The target is a cyclophilin-like domain-containing protein.

Target sequence: MSFTKFLTPVAALCVAASMACAQETKGDSMIPITVTAGETVLTATLDDTPAGRDFAALMPLELTLRDYHGIEKIADLPRKLDTTGAPRAYEPKTGDITLYAPWGNLAIFYKPFANSPGLVRLGAFDGSLEALMSNPTVRFERAE

Starting minibinder: DDEELEKIVSAAKKLIEEHKEVPKSDGSDSEIEEDMYEHINVLRAFQFYYMELAKDNPNSPRKIQVKELLDELEKLDKLWQELAKRRQQ

Structure prediction before any mutation:
């Protein structure tokens, strides 16, 4: 990454070791979470955006998912999320965790769909989300 | 803008008229899926526009028209959701 080259002189980062560590752990990375579905613990990664951080701030969070048209699993959230800076639309892919801003609900896609106005990406599951198909009640928690 | 809105309004009216009485359920799986995706696209565009109107404290006549069409689209969405459930079983 171009910015990483900017910061790579070893001498400059000795004093900034705490800054470089804080920067790497704080801003450019993602927010790891777990999603427990029945006896299966899935992992997912949230974007470090206002919406992603705001979703993480709701955790621990238990939701009962319902199906929407055979494309996504949805659930209401206890409050609206901060979508500051989010693009106006998003094209979801299988595994994406999103917010549908007009109604404020969570939408987890298990099929791709066309570019959708009002859809805001929050993050994505790291692997298979098959456990969500048979376990509608799920628990979201921050990973360490 | 007004031009984008008019396209969405036209699409909404067409969709409502085509499915006014009964959702199209006698086609092939691929035809039904295409119609459902079109419905979802139109519904989402309309819901997003309505949300934007609520933020900007919009003009009353536009709000009434958009709300009426949105209510019709949401009724259709329930019918499509029921069809989707039956086809998954």
């Amino acid at each position: 990454m171009s910015f990483t080259k900017f910061l790579t002189p070893v001498a400059a980062l000795c004093v900034a070791a705490s800054m470089a560590c804080a920067q790497e752990t704080k801003g450019d990375s993602m927010i790891p979470i777990t999603v427990t579905a029945g006896e299966t613990v899935l992992t997912a990664t949230l974007d470090d955006t206002p919406a992603g951080r705001d979703f993480a701030a709701l955790m621990p969070l238990e939701l009962t998912l319902r199906d929407y048209h055979g494309i996504e699993k949805i659930a209401d959230l206890p409050r609206k999320l901060d979508t500051t800076g989010a693009p106006r639309a998003y094209e979801p892919k299988t595994g994406d965790i999103t917010l549908y801003a007009p109604w404020g609900n969570l939408a987890i896609f298990y099929k791709p769909f066309a570019n959708s106005p009002g859809l805001v990406r929050l993050g994505a599951f790291d692997g298979s989300l098959e456990a969500l198909m048979s376990n509608p009640t799920v628990r979201f928690e921050r990973a360490e | 803008d007004d031009e984008e809105l008019e396209k969405i309004v036209s699409a909404a009216k067409k969709l409502i008229e085509e499915h006014k009485e009964v959702p199209k359920s006698d086609g092939s799986d691929s035809e039904i899926e295409e119609d459902m995706y079109e419905h979802i696209n139109v519904l989402r565009a309309f819901q997003f526009y309505y949300m934007e109107l609520a933020k900007d404290n919009p003009n009353s006549p536009r709000k009434i028209q958009v709300k009426e069409l949105l209510d019709e689209l949401e009724k259709l969405d329930k019918l499509w959701q029921e069809l989707a459930k039956r086809r998954q079983q």

All structures and binding effects here are computed estimates, and experiments would be needed to confirm them.

## Variant 1: Y37W/N41D/D77P

The Y37W/N41D/D77P variant was predicted to bind far less tightly than the starting design, and it gave no reliable complex. On binder helix 2, Y37 had rested against target I71 and F113, and N41 against F113. On helix 3, D77 had hydrogen-bonded to target Y68 and H69. Proline cannot replace those bonds and disrupts helices, though the added bulk or charge beside F113 could also have hurt.

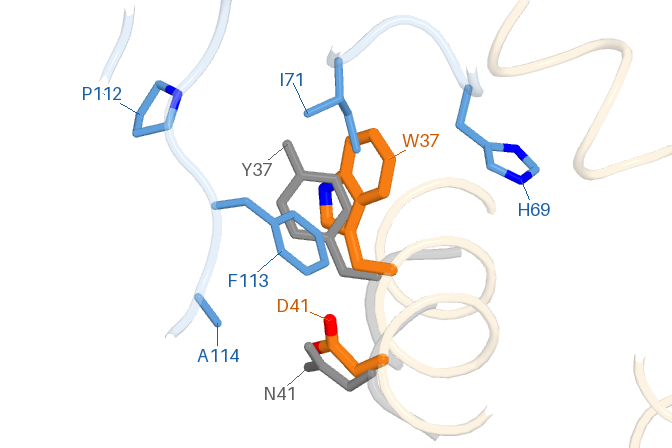
Y37W and N41D laid onto the earlier pose near target I71 and F113, with old side chains gray, new ones orange and target residues blue. These views use one predicted model apiece and draw its polar contacts as dashes; a bond that most other predictions lack is treated as absent in the text.

## Variant 2: I40V/Q47A

Predicted binding of I40V/Q47A was stronger than that of the starting design. V40 kept isoleucine's contacts with target H69 and F113 and added Y68. A47 gave up glutamine's hydrogen bonds to target Y100 and W103, lying against Y100 and P102 instead.

Binder Q81 lost its hydrogen bonds too, but L43 reached target W103, F48 reached P102, and E52 formed a salt bridge with R88. Smaller side chains may have let helix 2 settle more snugly. Both mutations were carried forward.

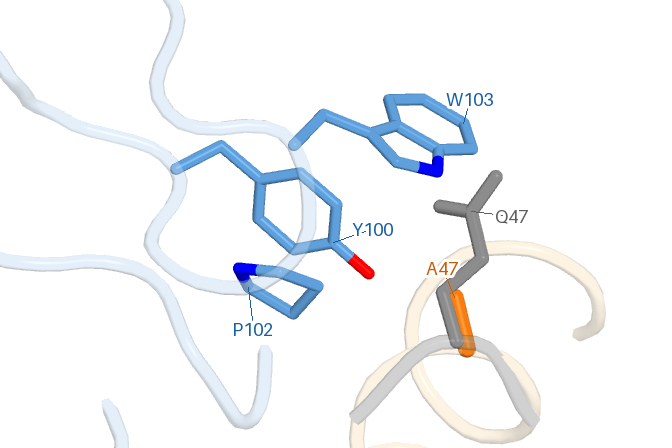
Q47A beside target Y100, P102 and W103.

## Variant 3: R44M/D77F

The affinity of R44M/D77F was estimated to be far lower than that of the best design so far, with no dependable pose. R44, on helix 2, had made a salt bridge with target E72, plus a backbone hydrogen bond and packing with Y100. Methionine cannot supply that charge, nor phenylalanine the hydrogen bonds of D77, so either loss could have been responsible.

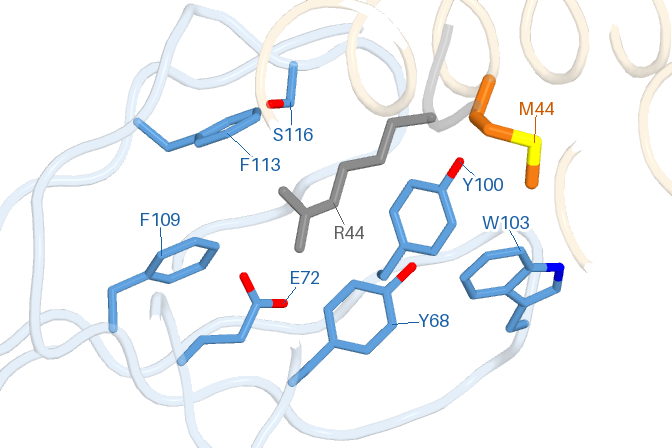
R44M laid onto the earlier pose near target E72, Y100 and F113.

## Variant 4: Y37E/F48A/E74F

Y37E/F48A/E74F was predicted to bind much less strongly than the best design so far and could not be placed reliably. Binder F48 had covered target R88, P102, P117 and G118, while Y37 had met F113 and A114. E74 had only grazed target W103. Stripping two aromatic rings from helix 2 probably removed too much buried surface.

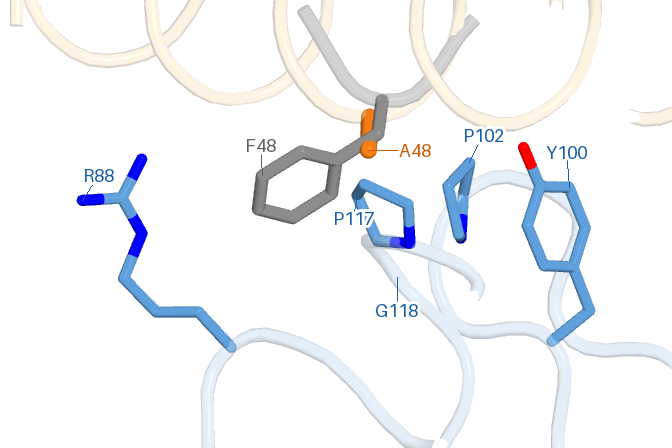
F48A near target R88, P102, P117 and G118.

## Variant 5: E52D

E52D came out strongly unfavorable for predicted binding. The salt bridge from helix 2 to target R88 survived, but the binder's pose shifted. Aspartate is one methylene shorter than glutamate, so keeping that bridge may have pulled the rest of the interface out of position.

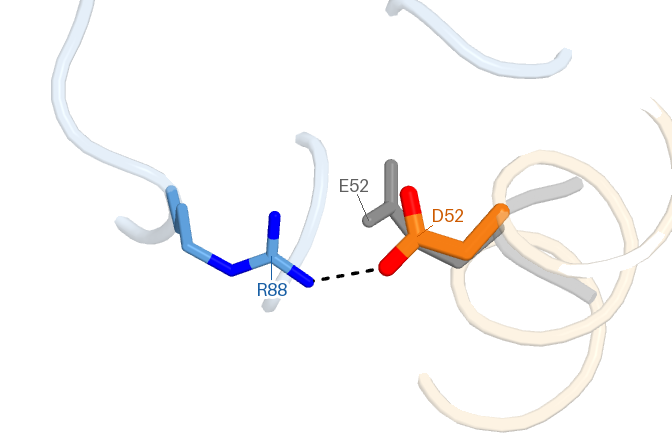
E52D beside target R88.

## Variant 6: E74D/Q81N

Modelling of E74D/Q81N indicated impaired binding. On helix 3, D74 lost a faint contact with target W103. N81 stayed against target Y68 and H69 and added a hydrogen bond to the H69 backbone. Binder A84 gained contact with H69 while M36 lost it, so the new bond may have cost packing elsewhere.

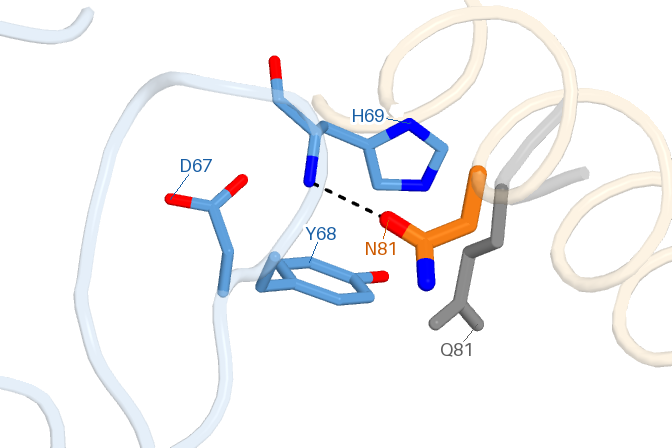
Q81N near target D67, Y68 and H69.

## Variant 7: Q81H

On its own, Q81H was expected to bind about as tightly as the best design so far. Glutamine had lain against target Y68 and H69, whereas histidine only brushed H69. Those glutamine contacts apparently contributed little, and Q81 stayed for the time being.

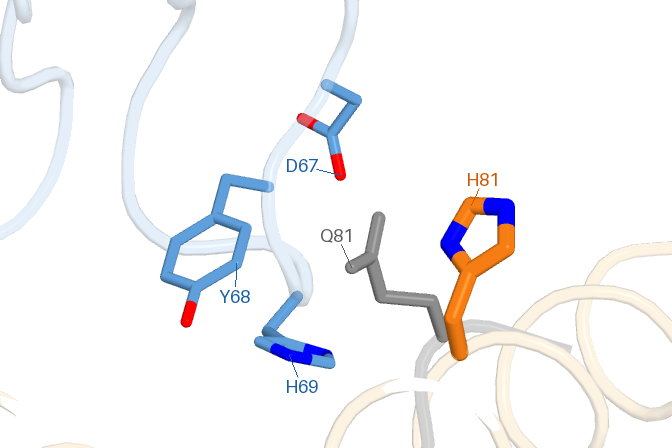
Q81H near target D67, Y68 and H69.

## Variant 8: N41A/A47P/Q81L

Computed binding of N41A/A47P/Q81L was weaker than that of the best design so far. A41 still met target F113, L81 still met Y68 and H69, and P47 added W103 to Y100 and P102. Binder R44 gained target F113 and S116, but L43 lost W103. Proline within helix 2 is a plausible culprit, since it lacks the backbone NH that a helix needs.

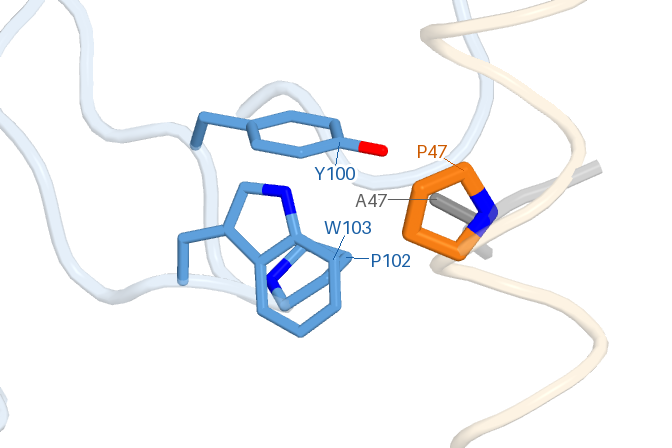
A47P beside target Y100, P102 and W103.

## Variant 9: S30N/E34R/L43V

Estimated affinity for S30N/E34R/L43V fell far below that of the best design so far, and no convincing complex emerged. Of these helix 2 residues, only L43 had consistently touched the target, at W103. Valine is shorter and less suited to helices, which might explain the drop, although the other two mutations cannot be excluded.

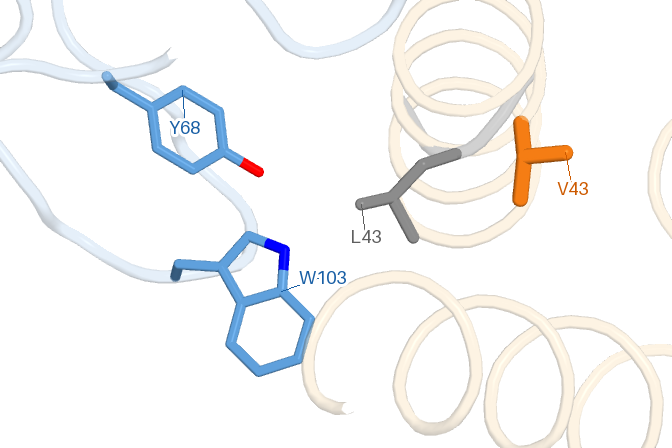
L43V near target Y68 and W103.

## Variant 10: E34D/A45L/F48W

E34D/A45L/F48W was predicted to bind less strongly than the best design so far. D34 remained off the interface, and L45 turned a marginal contact with target P117 into real packing. W48 kept target R88 and P117 but lost P102 and G118, suggesting that the larger ring fitted poorly. The variant lost ground even though binder W80 gained target H69 and Q81 regained backbone hydrogen bonds to D67 and H69.

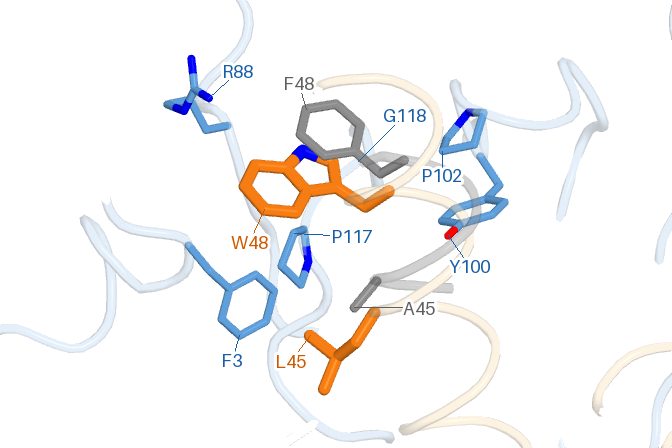
F48W and A45L near target R88, P102, P117 and G118.

## Variant 11: E38T/Q81L/A84E

The predicted effect of E38T/Q81L/A84E on binding was favorable. Position 38 stayed clear of the target, and L81 kept glutamine's contacts with target Y68 and H69. Where alanine had made no lasting contact, E84 lay against H69 and hydrogen-bonded to it. Glutamate's reach from helix 3 is an appealing explanation, but it was not tested alone. All three mutations were carried forward.

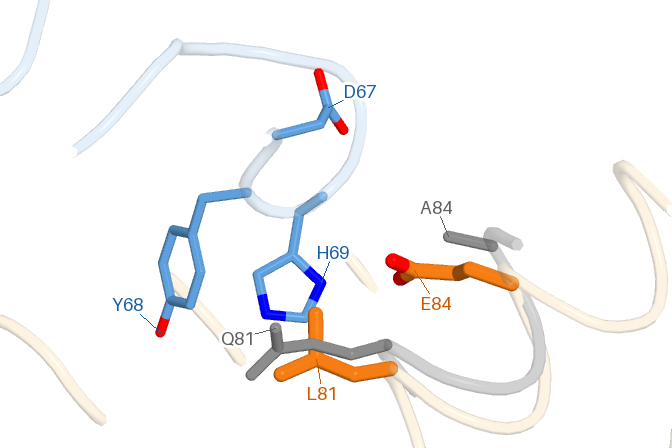
Q81L and A84E near target D67, Y68 and H69.

## Variant 12: R44K

For R44K, the model indicated severely impaired binding and found no trustworthy pose. Lysine kept the positive charge but lacks arginine's flat guanidinium group and some of its reach. Pairing with target E72 while lying against Y100 therefore seems to require arginine's shape as well as its charge.

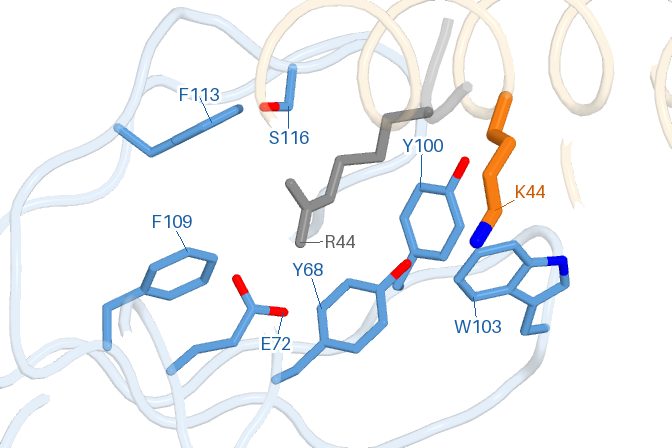
R44K laid onto the earlier pose near target E72, Y100 and F113.

## Variant 13: A11E/M51A

A11E/M51A was expected to bind far less tightly than the best design so far, and its placement was unreliable. On helix 2, M51 had covered target A101 and P102, a small nonpolar patch that alanine would struggle to reach. A11 sat on helix 1, off the interface, where glutamate might instead have disturbed the binder's fold.

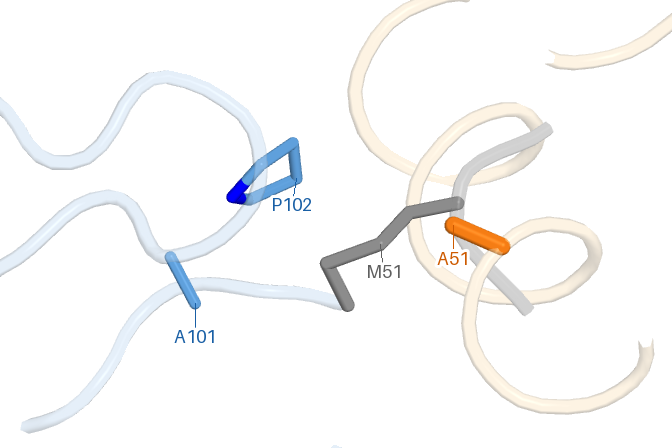
M51A near target A101 and P102.

## Variant 14: K63T

Binding of K63T was computed to be stronger than that of the best design so far. Neither lysine nor threonine at this helix 3 position made a persistent target contact, so the contacts do not explain the gain. The mutation was carried forward.

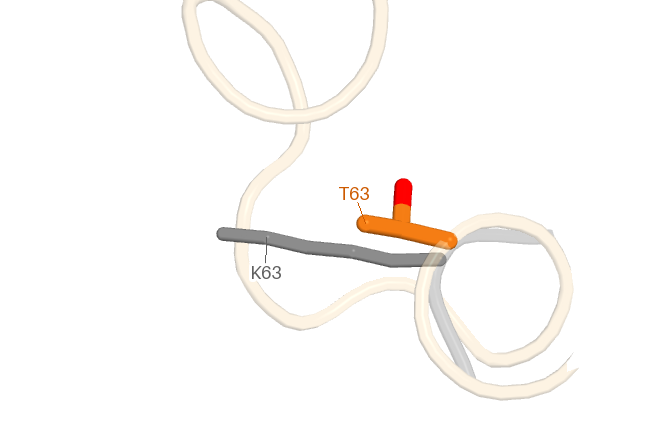
K63T, with no target residue close enough to be drawn.

## Variant 15: H39Q/N41A

The estimated affinity of H39Q/N41A was far lower than that of the best design so far, without a credible complex. On helix 2, H39 had only skimmed target H69, and N41 had rested on F113. N41A had been compatible with a pose in variant 8, so H39Q, the combination or the changed background may have been at fault.

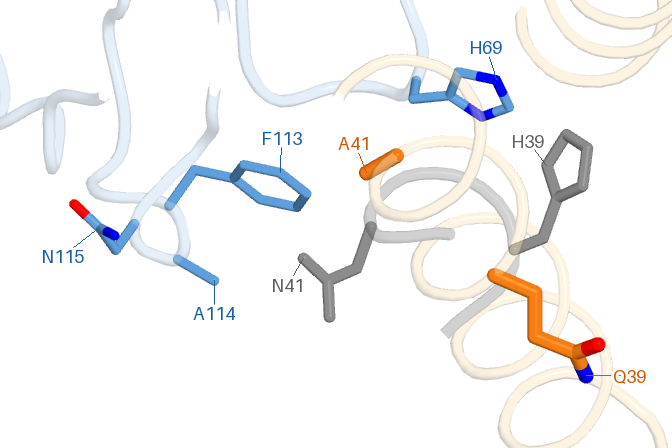
N41A and H39Q near target H69, F113 and A114.

## Variant 16: D56K

D56K was predicted to bind about as strongly as the best design so far. This helix 2 position stayed off the interface with either side chain, which probably explains why reversing its charge mattered little. D56 was retained.

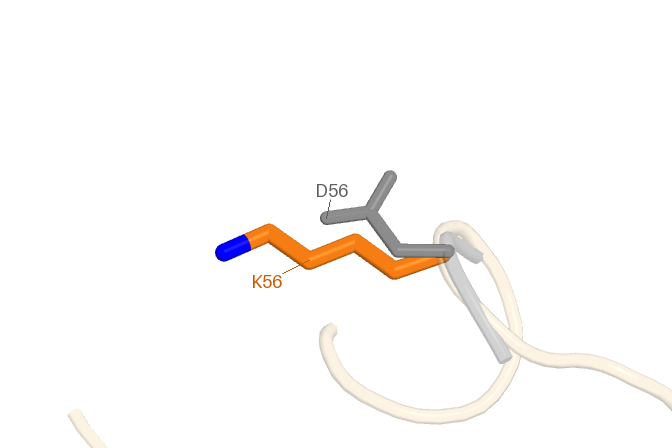
D56K, with no target residue near enough to show.

## Variant 17: Y37S/F48M/M51W

Y37S/F48M/M51W was unfavorable for modelled binding. M48 preserved phenylalanine's contacts, and W51 touched target A101 as well as P102. However, S37 kept only target F113 and lost I71, while binder R44 lost F113. Thinner packing around target I71 and F113 may have been the cost.

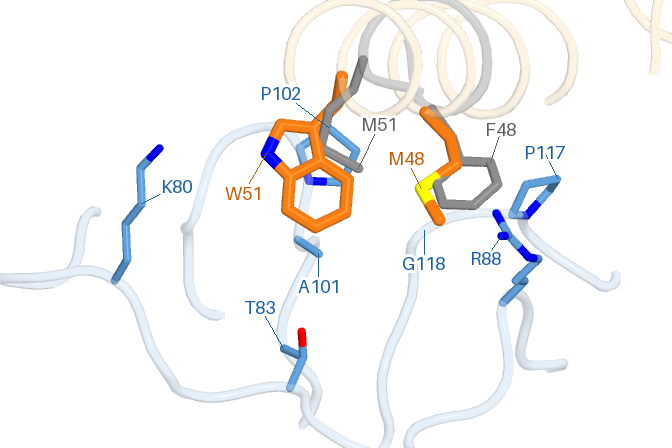
F48M and M51W near target R88, A101, P102 and P117.

## Variant 18: M36A/W80Y

The prediction for M36A/W80Y was impaired binding. On helix 2, M36 had covered target H69 and I71, whereas alanine only grazed H69. Position 80 stayed marginal to H69 with either ring. Binder Y37 gained a hydrogen bond to the target A114 backbone and V40 reached Y68, but Y37 lost I71. Uncovering that hydrophobic residue probably outweighed the gains.

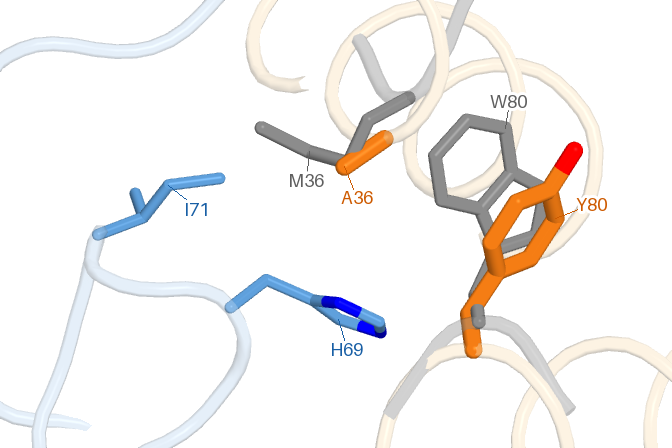
M36A and W80Y near target H69 and I71.

## Variant 19: Y37F/E84D

Y37F/E84D was predicted to bind less tightly than the best design so far. Without tyrosine's hydroxyl, F37 kept target F113 but lost I71. The shorter D84 still hydrogen-bonded to target H69 but no longer lay against it. Either loss of packing could account for the decline.

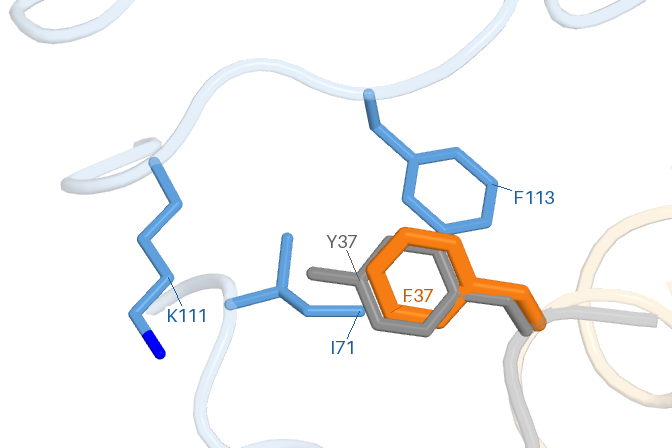
Y37F near target I71, K111 and F113.

## The final design

The best design overall was variant 14, which carried E38T/I40V/Q47A/K63T/Q81L/A84E. Its modelled interface was confident, and it was predicted to bind far better than the starting design.

Final sequence: DDEELEKIVSAAKKLIEEHKEVPKSDGSDSEIEEDMYTHVNVLRAFAFYYMELAKDNPNSPRTIQVKELLDELEKLDKLWLELEKRRQQ

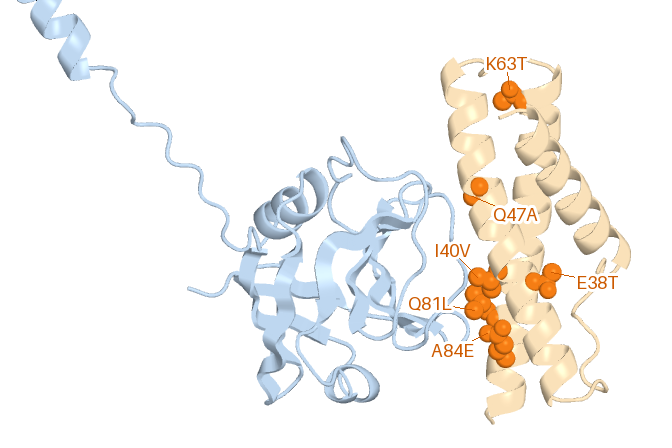
The final complex, with the target pale blue, the binder pale orange and side chains that differ from the start as orange spheres.

## What this target wants

The predictions favor an interface carried by helix 2. The clearest requirements, each tested by a single mutation, are arginine at binder position 44 for target E72 and Y100, and glutamate at 52 for target R88.

The remaining preferences rest on combined mutations and are less certain. Binder M36, Y37, V40 and N41 cover the target's H69, I71 and F113 patch, which seems to want substantial side chains at 36 and 37. Leucine suits 43 beside target W103, and a small residue suits 47. F48 and M51 supply nonpolar cover around target P102, with F48 extending to P117. On helix 3, the predictions favor hydrogen-bonding D77 and E84 along target Y68 and H69, with a more tolerant position 81 between them. T63, which was tested alone, is favored for reasons the contacts do not reveal.

The predictions argue against helical prolines, uncovering target I71, and shrinking F48 or M51 to alanine. They also warn against shorter substitutes at 44 and 52, even when the charge is preserved.